Engineer: An aspartate on a helix, next to an exposed strand edge, marks this site on the bacterial ribosomal silencing factor RsfS. The binder is a nanobody, numbered sequentially along its chain rather than by an antibody scheme.

The target is: MEKNIDLKDLILKTLDSNKALDIISIDLKNKSSMADYMIIASGTSSRHIQALSEMVLEKLKTNGIKNSKIEGKESGDWKLVDGIDLIVHIFHPDKRKFYELEKIWSEIIPKEKVMI

The starting design is: QLQLVESGGGLVQAGGSLRLSCTASGRATLMGWFRQGPGKEREFVALIRVGDGSTYYADSVKGRFTISRDNAKNTLYLQMNSLKSEDTAVYYCAALAPLFSPRVHELYWGKGTRVTVSS

Structure prediction before any mutation:
């Protein structure tokens, strides 16, 4: 069994090296059975979001998570990389607010003004 | 790893006031308060950006709660006035702090402090 903590750090570094914005790691082990970690990031364009998602997927697969896959809308405003115990969301900043991540509600990144 | 310790919770009458504190063991870029009421999901209450001091509040607490920070003590405060029974919750301190680059942050939580507002 490979260590999920090492994989989390590897994915965070992959996103960082490829200039993803506002990268956040959230430990879900005490909050949700859905995954051990959720990583949230933003890309600057649909092409960038797609590229980030493909790089994350490749890292997961080369590190033993062979059933990992990318999901998301054809528009490219949002991609999800499902790595089983590690879930990665990559948003265009405008779409990030609509998926406020109510399930995890622990994210407090004010990318856009909420009612201030 | 950043550690957060809340204090100041307790029992208070409706219309009363209470001040919560949260001491952080290290530097954060953004700090805030969340709460979880009985049978409810955890919800945002207030946050403060450490760098410029700008603040943001949930609509349900605007005008009644004030978030502030003492940089010298590395302590976050939540002044809660005009308390209502619906403010009854466990209040959690949260902090967003850099990990290994400015683009990468991790979210840290305290253990929570209970606030009970009696009617």
């Amino acid at each position: 069994m490979e260590k999920n903590i090492d994989l989390k750090d590897l994915i965070l570094k992959t996103l960082d090296s490829n200039k993803a914005l506002d990268i956040i790691s959230i430990d879900l082990k005490n909050k949700s059975s859905m995954a051990d970690y959720m990583i949230i990031a933003s890309g600057t364009s649909s092409r960038h979001i797609q590229a980030l998602s493909e790089m994350v997927l490749e890292k997961l697969k080369t590190n033993g998570i062979k059933n990992s896959k990318i999901e998301g809308k054809e528009s490219g405003d949002w991609k999800l990389v499902d790595g089983i115990d590690l879930i990665v969301h990559i948003f265009h900043p405008d779409k990030r607010k609509f998926y406020e991540l109510e399930k995890i509600w622990s994210e407090i990144i004010p990318k856009e003004k909420v009612m201030i | 790893q950043l550690q957060l310790v809340e204090s100041g919770g307790g029992l208070v009458q409706a219309g009363g006031s209470l001040r919560l504190s949260c001491t952080a063991s290290g530097r954060a870029t953004l700090m805030g308060w969340f709460r979880q009421g009985p049978g409810k999901e955890r919800e945002f209450v207030a946050l403060i950006r450490v760098g410029d001091g700008s603040t943001y509040y949930a609509d349900s607490v605007k005008g009644r709660f004030t978030i502030s920070r003492d940089n010298a003590k590395n302590t976050l405060y939540l002044q809660m006035n005009s308390l209502k029974s619906e403010d009854t919750a466990v209040y959690y301190c949260a902090a967003l702090a850099p990990l290994f680059s400015p683009r990468v942050h991790e979210l840290y939580w305290g253990k929570g402090t209970r606030v009970t507002v009696s009617s």

How do they meet?

Analyst: Every structure here is computed, and designs are judged by their predicted interfaces, not by measured affinity. In the starting design, our baseline, the binder's CDR3 loop meets that aspartate, Asp16, and pairs with the target strand from Ile23 to Ser25. Binder Leu30 and Leu47 rest against Ile108 and Pro110 in the target's tail.

Engineer: What does Phe100Asp/Ser101Tyr do in the binder's CDR3?

Analyst: It is predicted to be very harmful. Phe100 lies against target Leu12, Lys13 and Asp16, and Ser101 hydrogen-bonds to Asp16. With both replaced, no reliable binding mode emerges, and this design cannot apportion the blame.

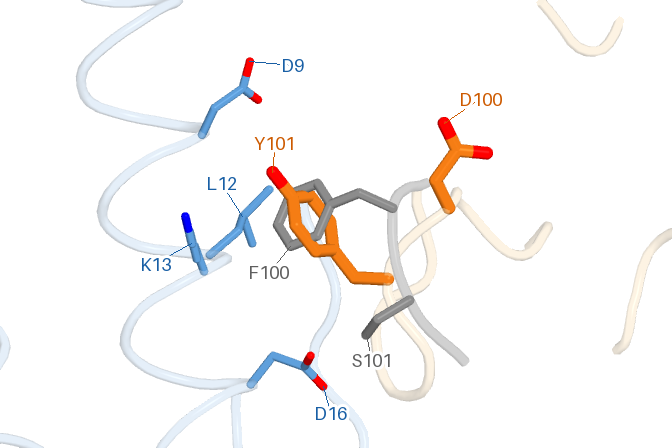
Phe100Asp/Ser101Tyr, with old side chains in gray, new ones in orange, and target Asp9, Leu12, Lys13 and Asp16 in blue. Here and below, any dashes link polar atoms that lie close in one sampled model; the description keeps to bonds found in a majority of the models.

Engineer: And Ser101Gly?

Analyst: That is predicted to be neutral, so the baseline stays. The hydrogen bond to target Asp16 disappears, and the binder shifts and sheds some packing elsewhere. The serine hydroxyl therefore seems dispensable.

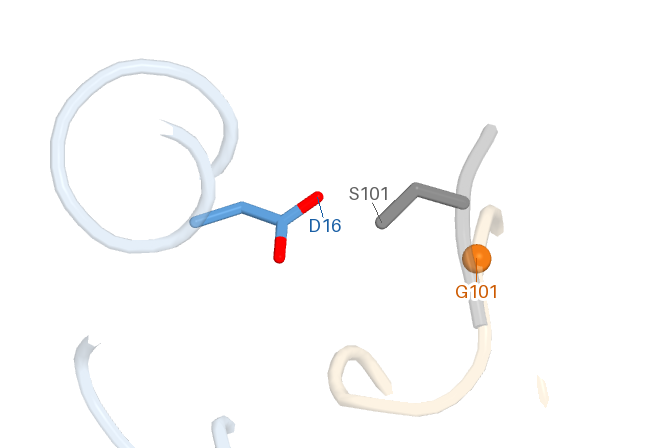
Ser101Gly beside target Asp16.

Engineer: How does Arg103Ile fare?

Analyst: It ranks far lower. Arg103 forms a salt bridge with target Asp16, hydrogen-bonds to its backbone, and pairs backbone to backbone with target Ile23. The isoleucine design cannot be placed with confidence, plausibly because a short hydrophobic side chain offers the aspartate no partner.

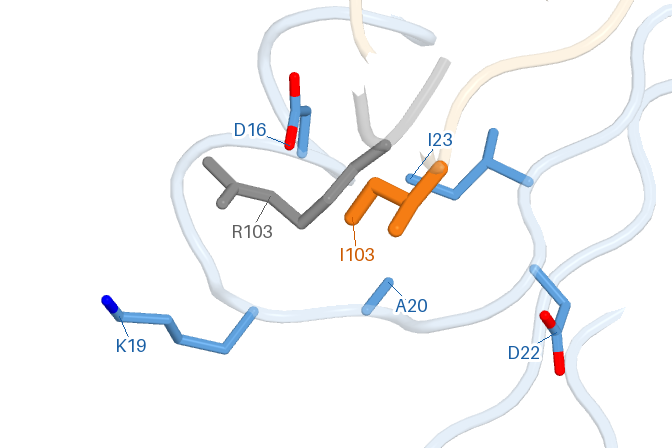
Arg103Ile with target Asp16, Lys19, Ala20, Asp22 and Ile23.

Engineer: What about Arg49Tyr/Phe100Gln?

Analyst: The pair is expected to hurt badly. Binder Arg49 only grazes target Pro110, whereas Phe100 covers part of the helix. Losing that ring may be why no dependable pose remains, but neither replacement is isolated.

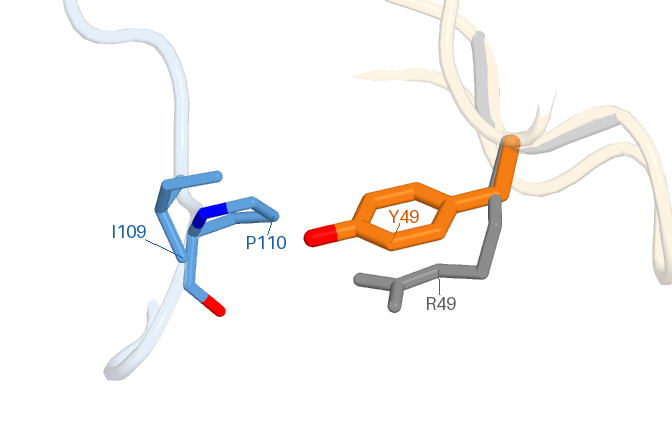
Arg49Tyr, laid onto the earlier design's pose, near target Ile109 and Pro110.

Engineer: Suppose the replacement is Arg49Val.

Analyst: It is predicted to be harmless, with no gain to carry forward. Valine makes no lasting contact. The pose moves, bringing binder Leu30, Leu47 and Leu107 against target Trp105 while some packing on target Ile108 and Asp16 is lost, so the changes may cancel.

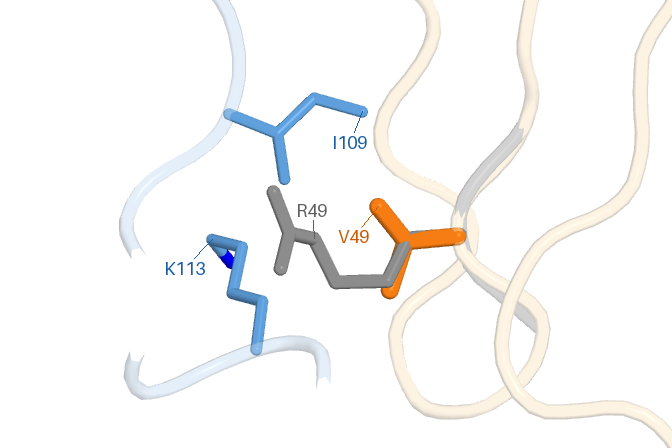
Arg49Val near target Ile109 and Lys113, with the old binder laid onto the new pose.

Engineer: What happens with Ser101Tyr alone?

Analyst: It is computed to be strongly unfavorable. Where serine bonds to target Asp16, tyrosine leaves the binder without a convincing position. Since glycine is tolerated, bulk beside the helix is a likelier cause than the missing bond.

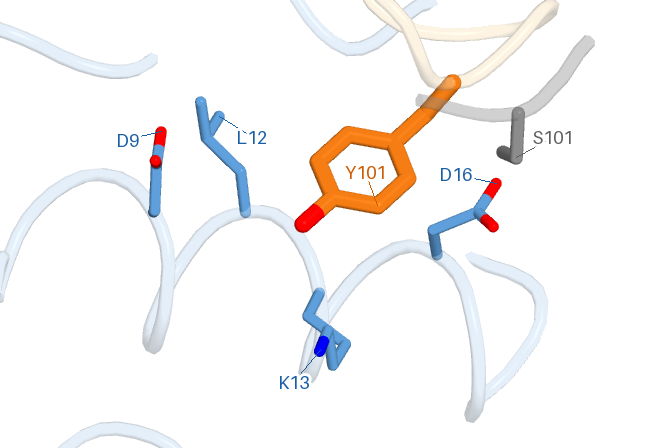
Ser101Tyr with target Asp9, Leu12, Lys13 and Asp16.

Engineer: And Ser101Tyr/His105Tyr?

Analyst: This design ranks far lower. His105 pairs its backbone with target Ile23 and Ser25 in the baseline, but the new complex is too uncertain to read. Ser101Tyr is very damaging by itself, so this says little about position 105.

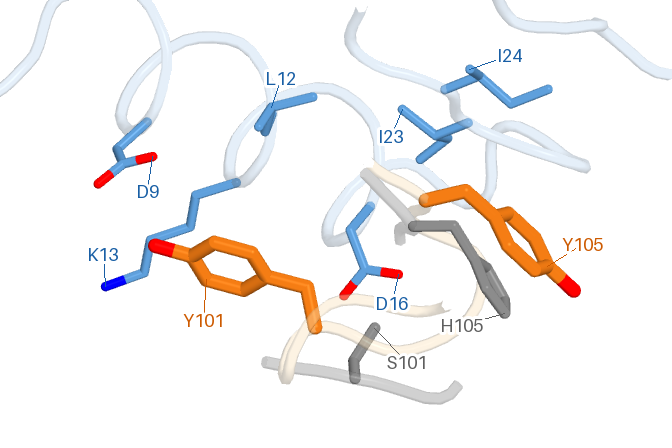
Ser101Tyr/His105Tyr with target Leu12, Asp16, Ile23 and Ile24 among the residues drawn.

Engineer: How about Phe100Glu?

Analyst: It is predicted to be highly deleterious. The ring's packing on target Leu12, Lys13 and Asp16 gives way to no settled arrangement. A carboxylate presumably covers the leucine poorly and may repel the aspartate.

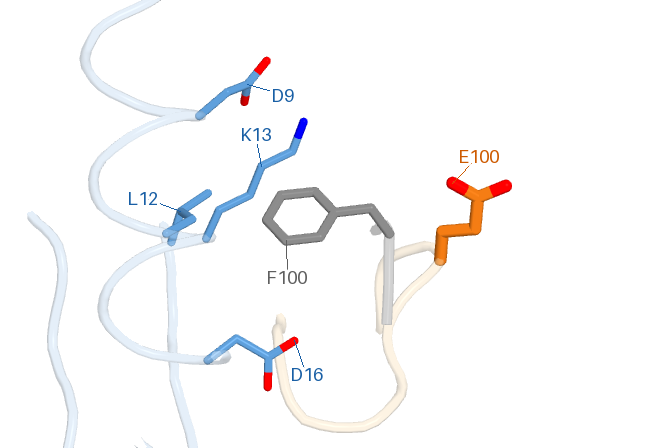
Phe100Glu beside target Asp9, Leu12, Lys13 and Asp16.

Engineer: What comes of Leu96Glu/His105Gln?

Analyst: It is expected to hurt greatly. Binder Leu96 touches target Ile24 and Ile109, His105 runs along the strand, and replacing both leaves no trustworthy pose. Burying a charge among isoleucines could be costly, though the glutamine may contribute.

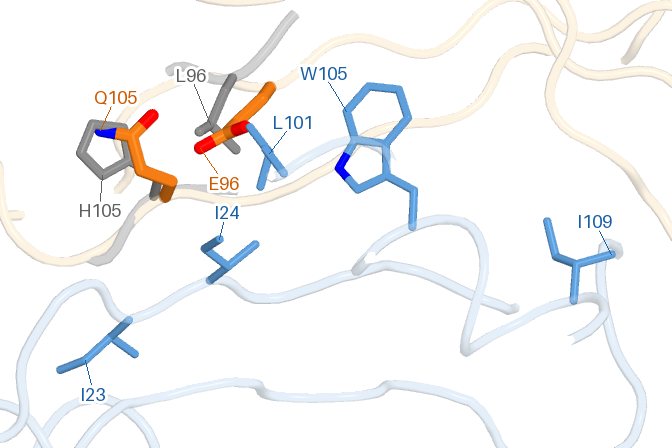
Leu96Glu/His105Gln with target Ile23, Ile24, Leu101, Trp105 and Ile109.

Engineer: What about Leu30Ile/Leu47Asp, in CDR1 and the framework?

Analyst: It ranks far higher and becomes the baseline. The pose shifts, and both positions leave target Ile108 and Pro110. Ile30 now sits against target Tyr99 and Leu101, while Asp47 touches Leu101 and hydrogen-bonds to its backbone, which a leucine side chain cannot do. Binder Phe34 and Phe44 also gather around Leu101, and Phe44 reaches target Glu102. Trading the tail for this patch probably explains the gain, which belongs to the pair.

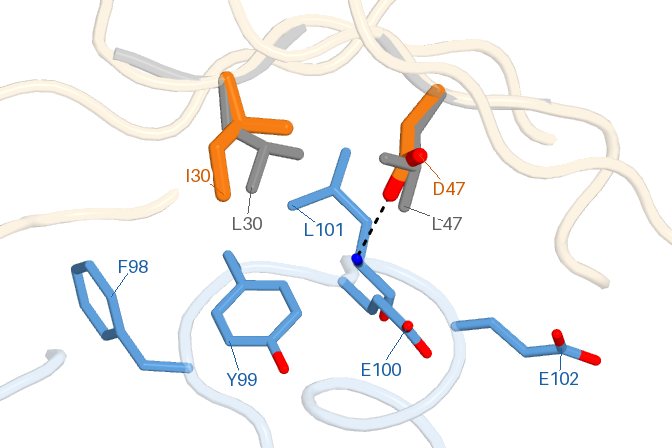
Leu30Ile/Leu47Asp with target Phe98 through Glu102, the old binder laid onto the new pose.

Engineer: From that baseline, what does Ile30Val/His105Ile do?

Analyst: It is computed to be very unfavorable. Ile30 contacts target Tyr99 and Leu101, and His105 now leans on target Phe98 as well as pairing with the strand. The design has no clear docking position. A shorter side chain at 30 or the missing ring at 105 could be responsible.

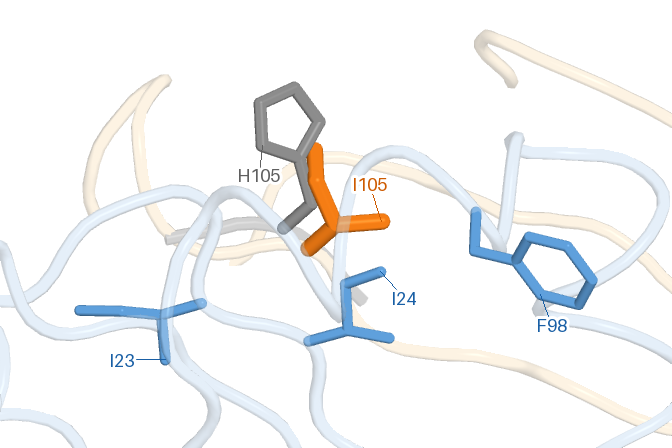
His105Ile with target Ile23, Ile24 and Phe98.

Engineer: And Ser101Lys?

Analyst: It ranks lower. The hydrogen bond to target Asp16 becomes a salt bridge, so the contacts alone don't explain the loss. Taken with glycine and tyrosine, it suggests that this position prefers a small residue.

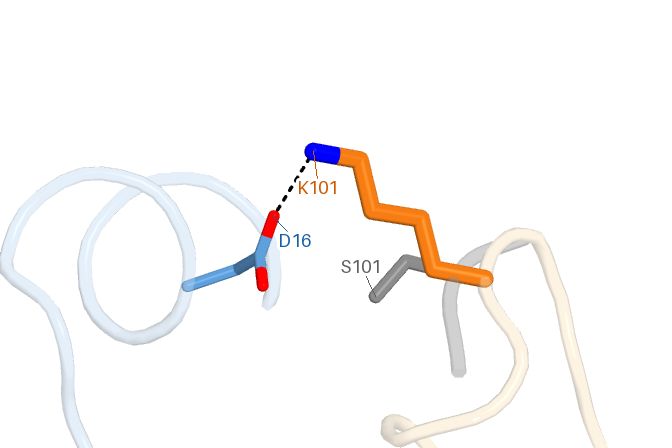
Ser101Lys next to target Asp16.

Engineer: How does Glu106Leu compare?

Analyst: It is predicted to be very harmful. Glu106 forms a salt bridge with target Lys8 and touches Ser25, while the leucine design yields no credible complex. The charge pair likely helps to position CDR3.

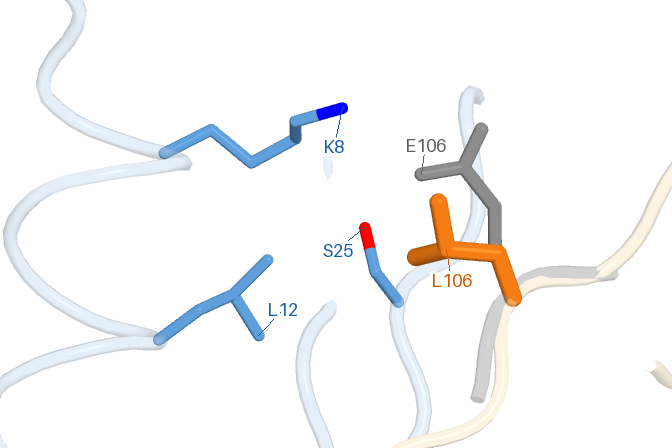
Glu106Leu, laid onto the earlier design's pose, with target Lys8, Leu12 and Ser25.

Engineer: What of Ile30Tyr/Phe100His?

Analyst: That design ranks much lower. Tyr30 keeps the contact with target Tyr99 but loses Leu101, and His100 has no consistent contact where phenylalanine meets target Leu12 and Lys13. Hydrophobic packing thins in both places, and either loss may matter.

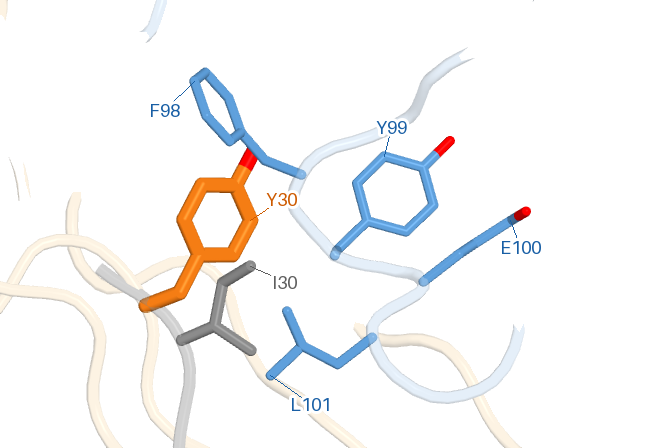
Ile30Tyr with target Phe98, Tyr99, Glu100 and Leu101.

Engineer: And His105Tyr alone?

Analyst: It is predicted to be beneficial and joins the baseline. Tyrosine keeps the same partners, pairing with the backbone of target Ile23 and Ser25 and resting on Phe98. Its larger ring may cover that phenylalanine better. The same replacement appears in the poorly ranked Ser101Tyr/His105Tyr, so a pair on an earlier baseline can be a misleading guide to its parts.

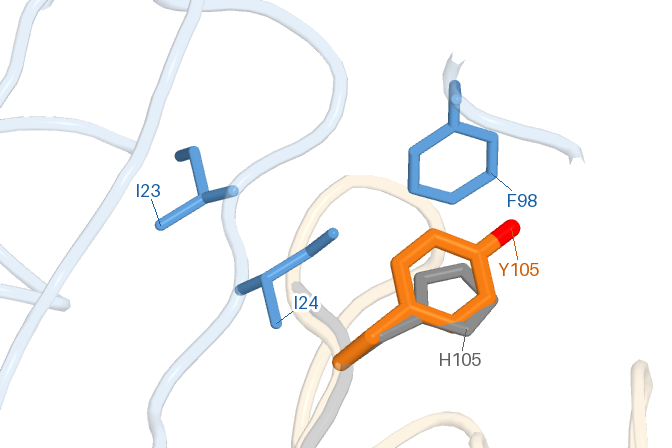
His105Tyr beside target Ile23, Ile24 and Phe98.

Engineer: What if Ile30Leu restores the starting residue?

Analyst: It is expected to hurt. Leucine still touches target Leu101 but exchanges Tyr99 for Glu100. This isolates a contribution from isoleucine, whose branching near the backbone may fit the tyrosine better.

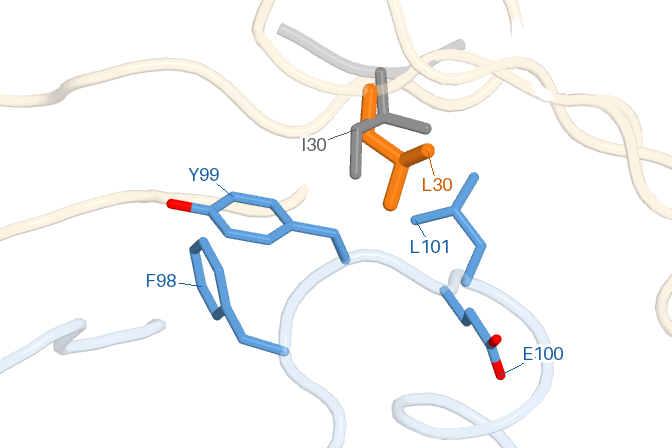
Ile30Leu with target Phe98, Tyr99, Glu100 and Leu101.

Engineer: How about Asp47Leu/Tyr105Ser?

Analyst: It is predicted to be strongly deleterious. Leu47 loses hold of target Leu101, and Ser105 keeps the strand pairing but not the contact with target Phe98. As the pose shifts, binder Phe34 and Phe44 leave Leu101, and Ile30 leaves target Tyr99. A new hydrogen bond from binder Glu106 to target Ser25 apparently cannot compensate. Either replacement could drive the loss.

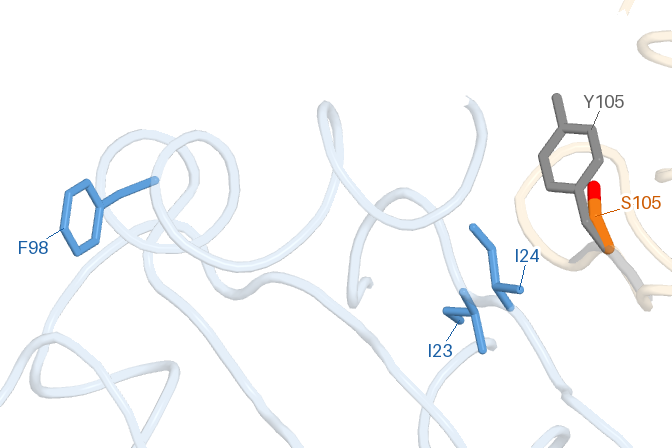
Tyr105Ser with target Ile23, Ile24 and Phe98.

Engineer: What does Leu96Tyr/Arg103Trp give?

Analyst: It ranks far lower. In the baseline, Leu96 nestles against target Ile24 and Phe98, and Arg103 engages target Asp16 and Ile23. With both aromatics, the placement is unresolved. Losing the salt bridge would fit the Arg103Ile result, though crowding at 96 is also possible.

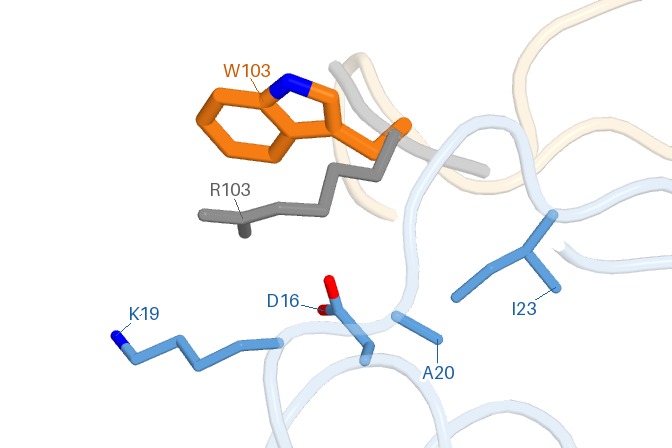
Arg103Trp with target Asp16, Lys19, Ala20 and Ile23.

Engineer: And Leu107Phe?

Analyst: It is computed to be highly unfavorable. Phenylalanine keeps the backbone bond to target Ser25 and the contact with Ile26, and adds target Leu101, Trp105 and Ile108. But the binder moves: although its Trp109 gains target Ile26, its Ile30 loses Tyr99 and its Arg42 loses Lys31 and a backbone bond to Trp105. The larger ring seems to gain local contact at the expense of the wider fit.

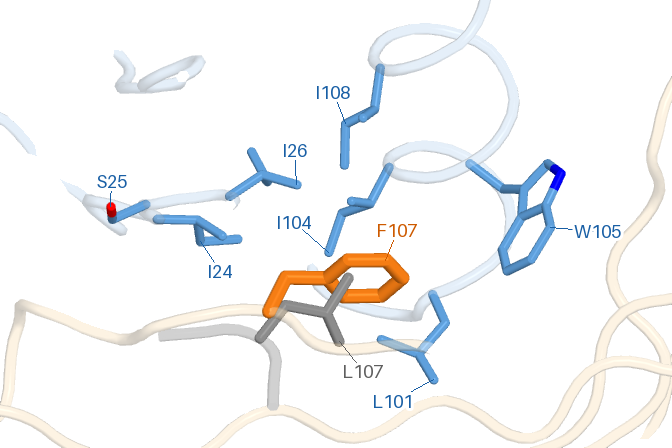
Leu107Phe with target Ile24, Ser25, Ile26, Leu101, Ile104, Trp105 and Ile108.

Engineer: Which design is best overall?

Analyst: Leu30Ile/Leu47Asp/His105Tyr ranks far higher than the start, and its predicted interface is moderately confident.

Its sequence is: QLQLVESGGGLVQAGGSLRLSCTASGRATIMGWFRQGPGKEREFVADIRVGDGSTYYADSVKGRFTISRDNAKNTLYLQMNSLKSEDTAVYYCAALAPLFSPRVYELYWGKGTRVTVSS

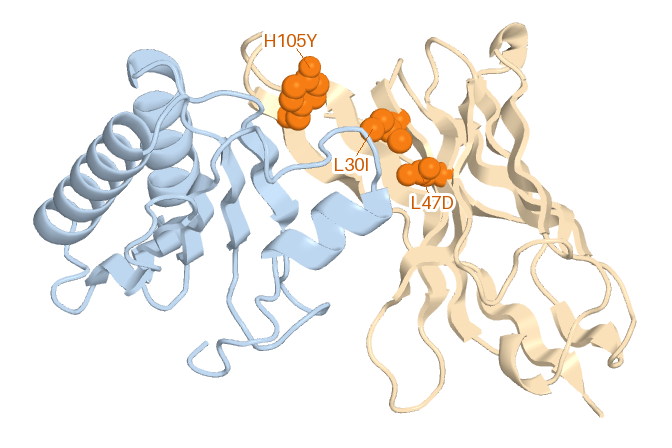
The whole final complex, with the target in pale blue, the binder in pale orange, and side chains that differ from the start as orange spheres.

Engineer: So what does this target want from a binder?

Analyst: The predictions favor a CDR3 whose backbone at 103, 105 and 107 pairs with target Ile23 and Ser25. Along the neighboring helix, they favor binder Arg103 opposite Asp16, Glu106 opposite Lys8, the hydrophobic ring of Phe100 over Leu12 and Lys13, and a small residue at 101.

On the target patch from Phe98 to Glu102, they favor binder Tyr105 against Phe98 and Ile30 against Tyr99 and Leu101. Binder Asp47, bonded to the Leu101 backbone, and Leu96, against target Ile24 and Phe98, belong to that arrangement, though neither is replaced alone.

They disfavor an acid at binder position 100, bulk at 101, hydrophobic replacements for the charges at 103 and 106, and phenylalanine in place of leucine at 107.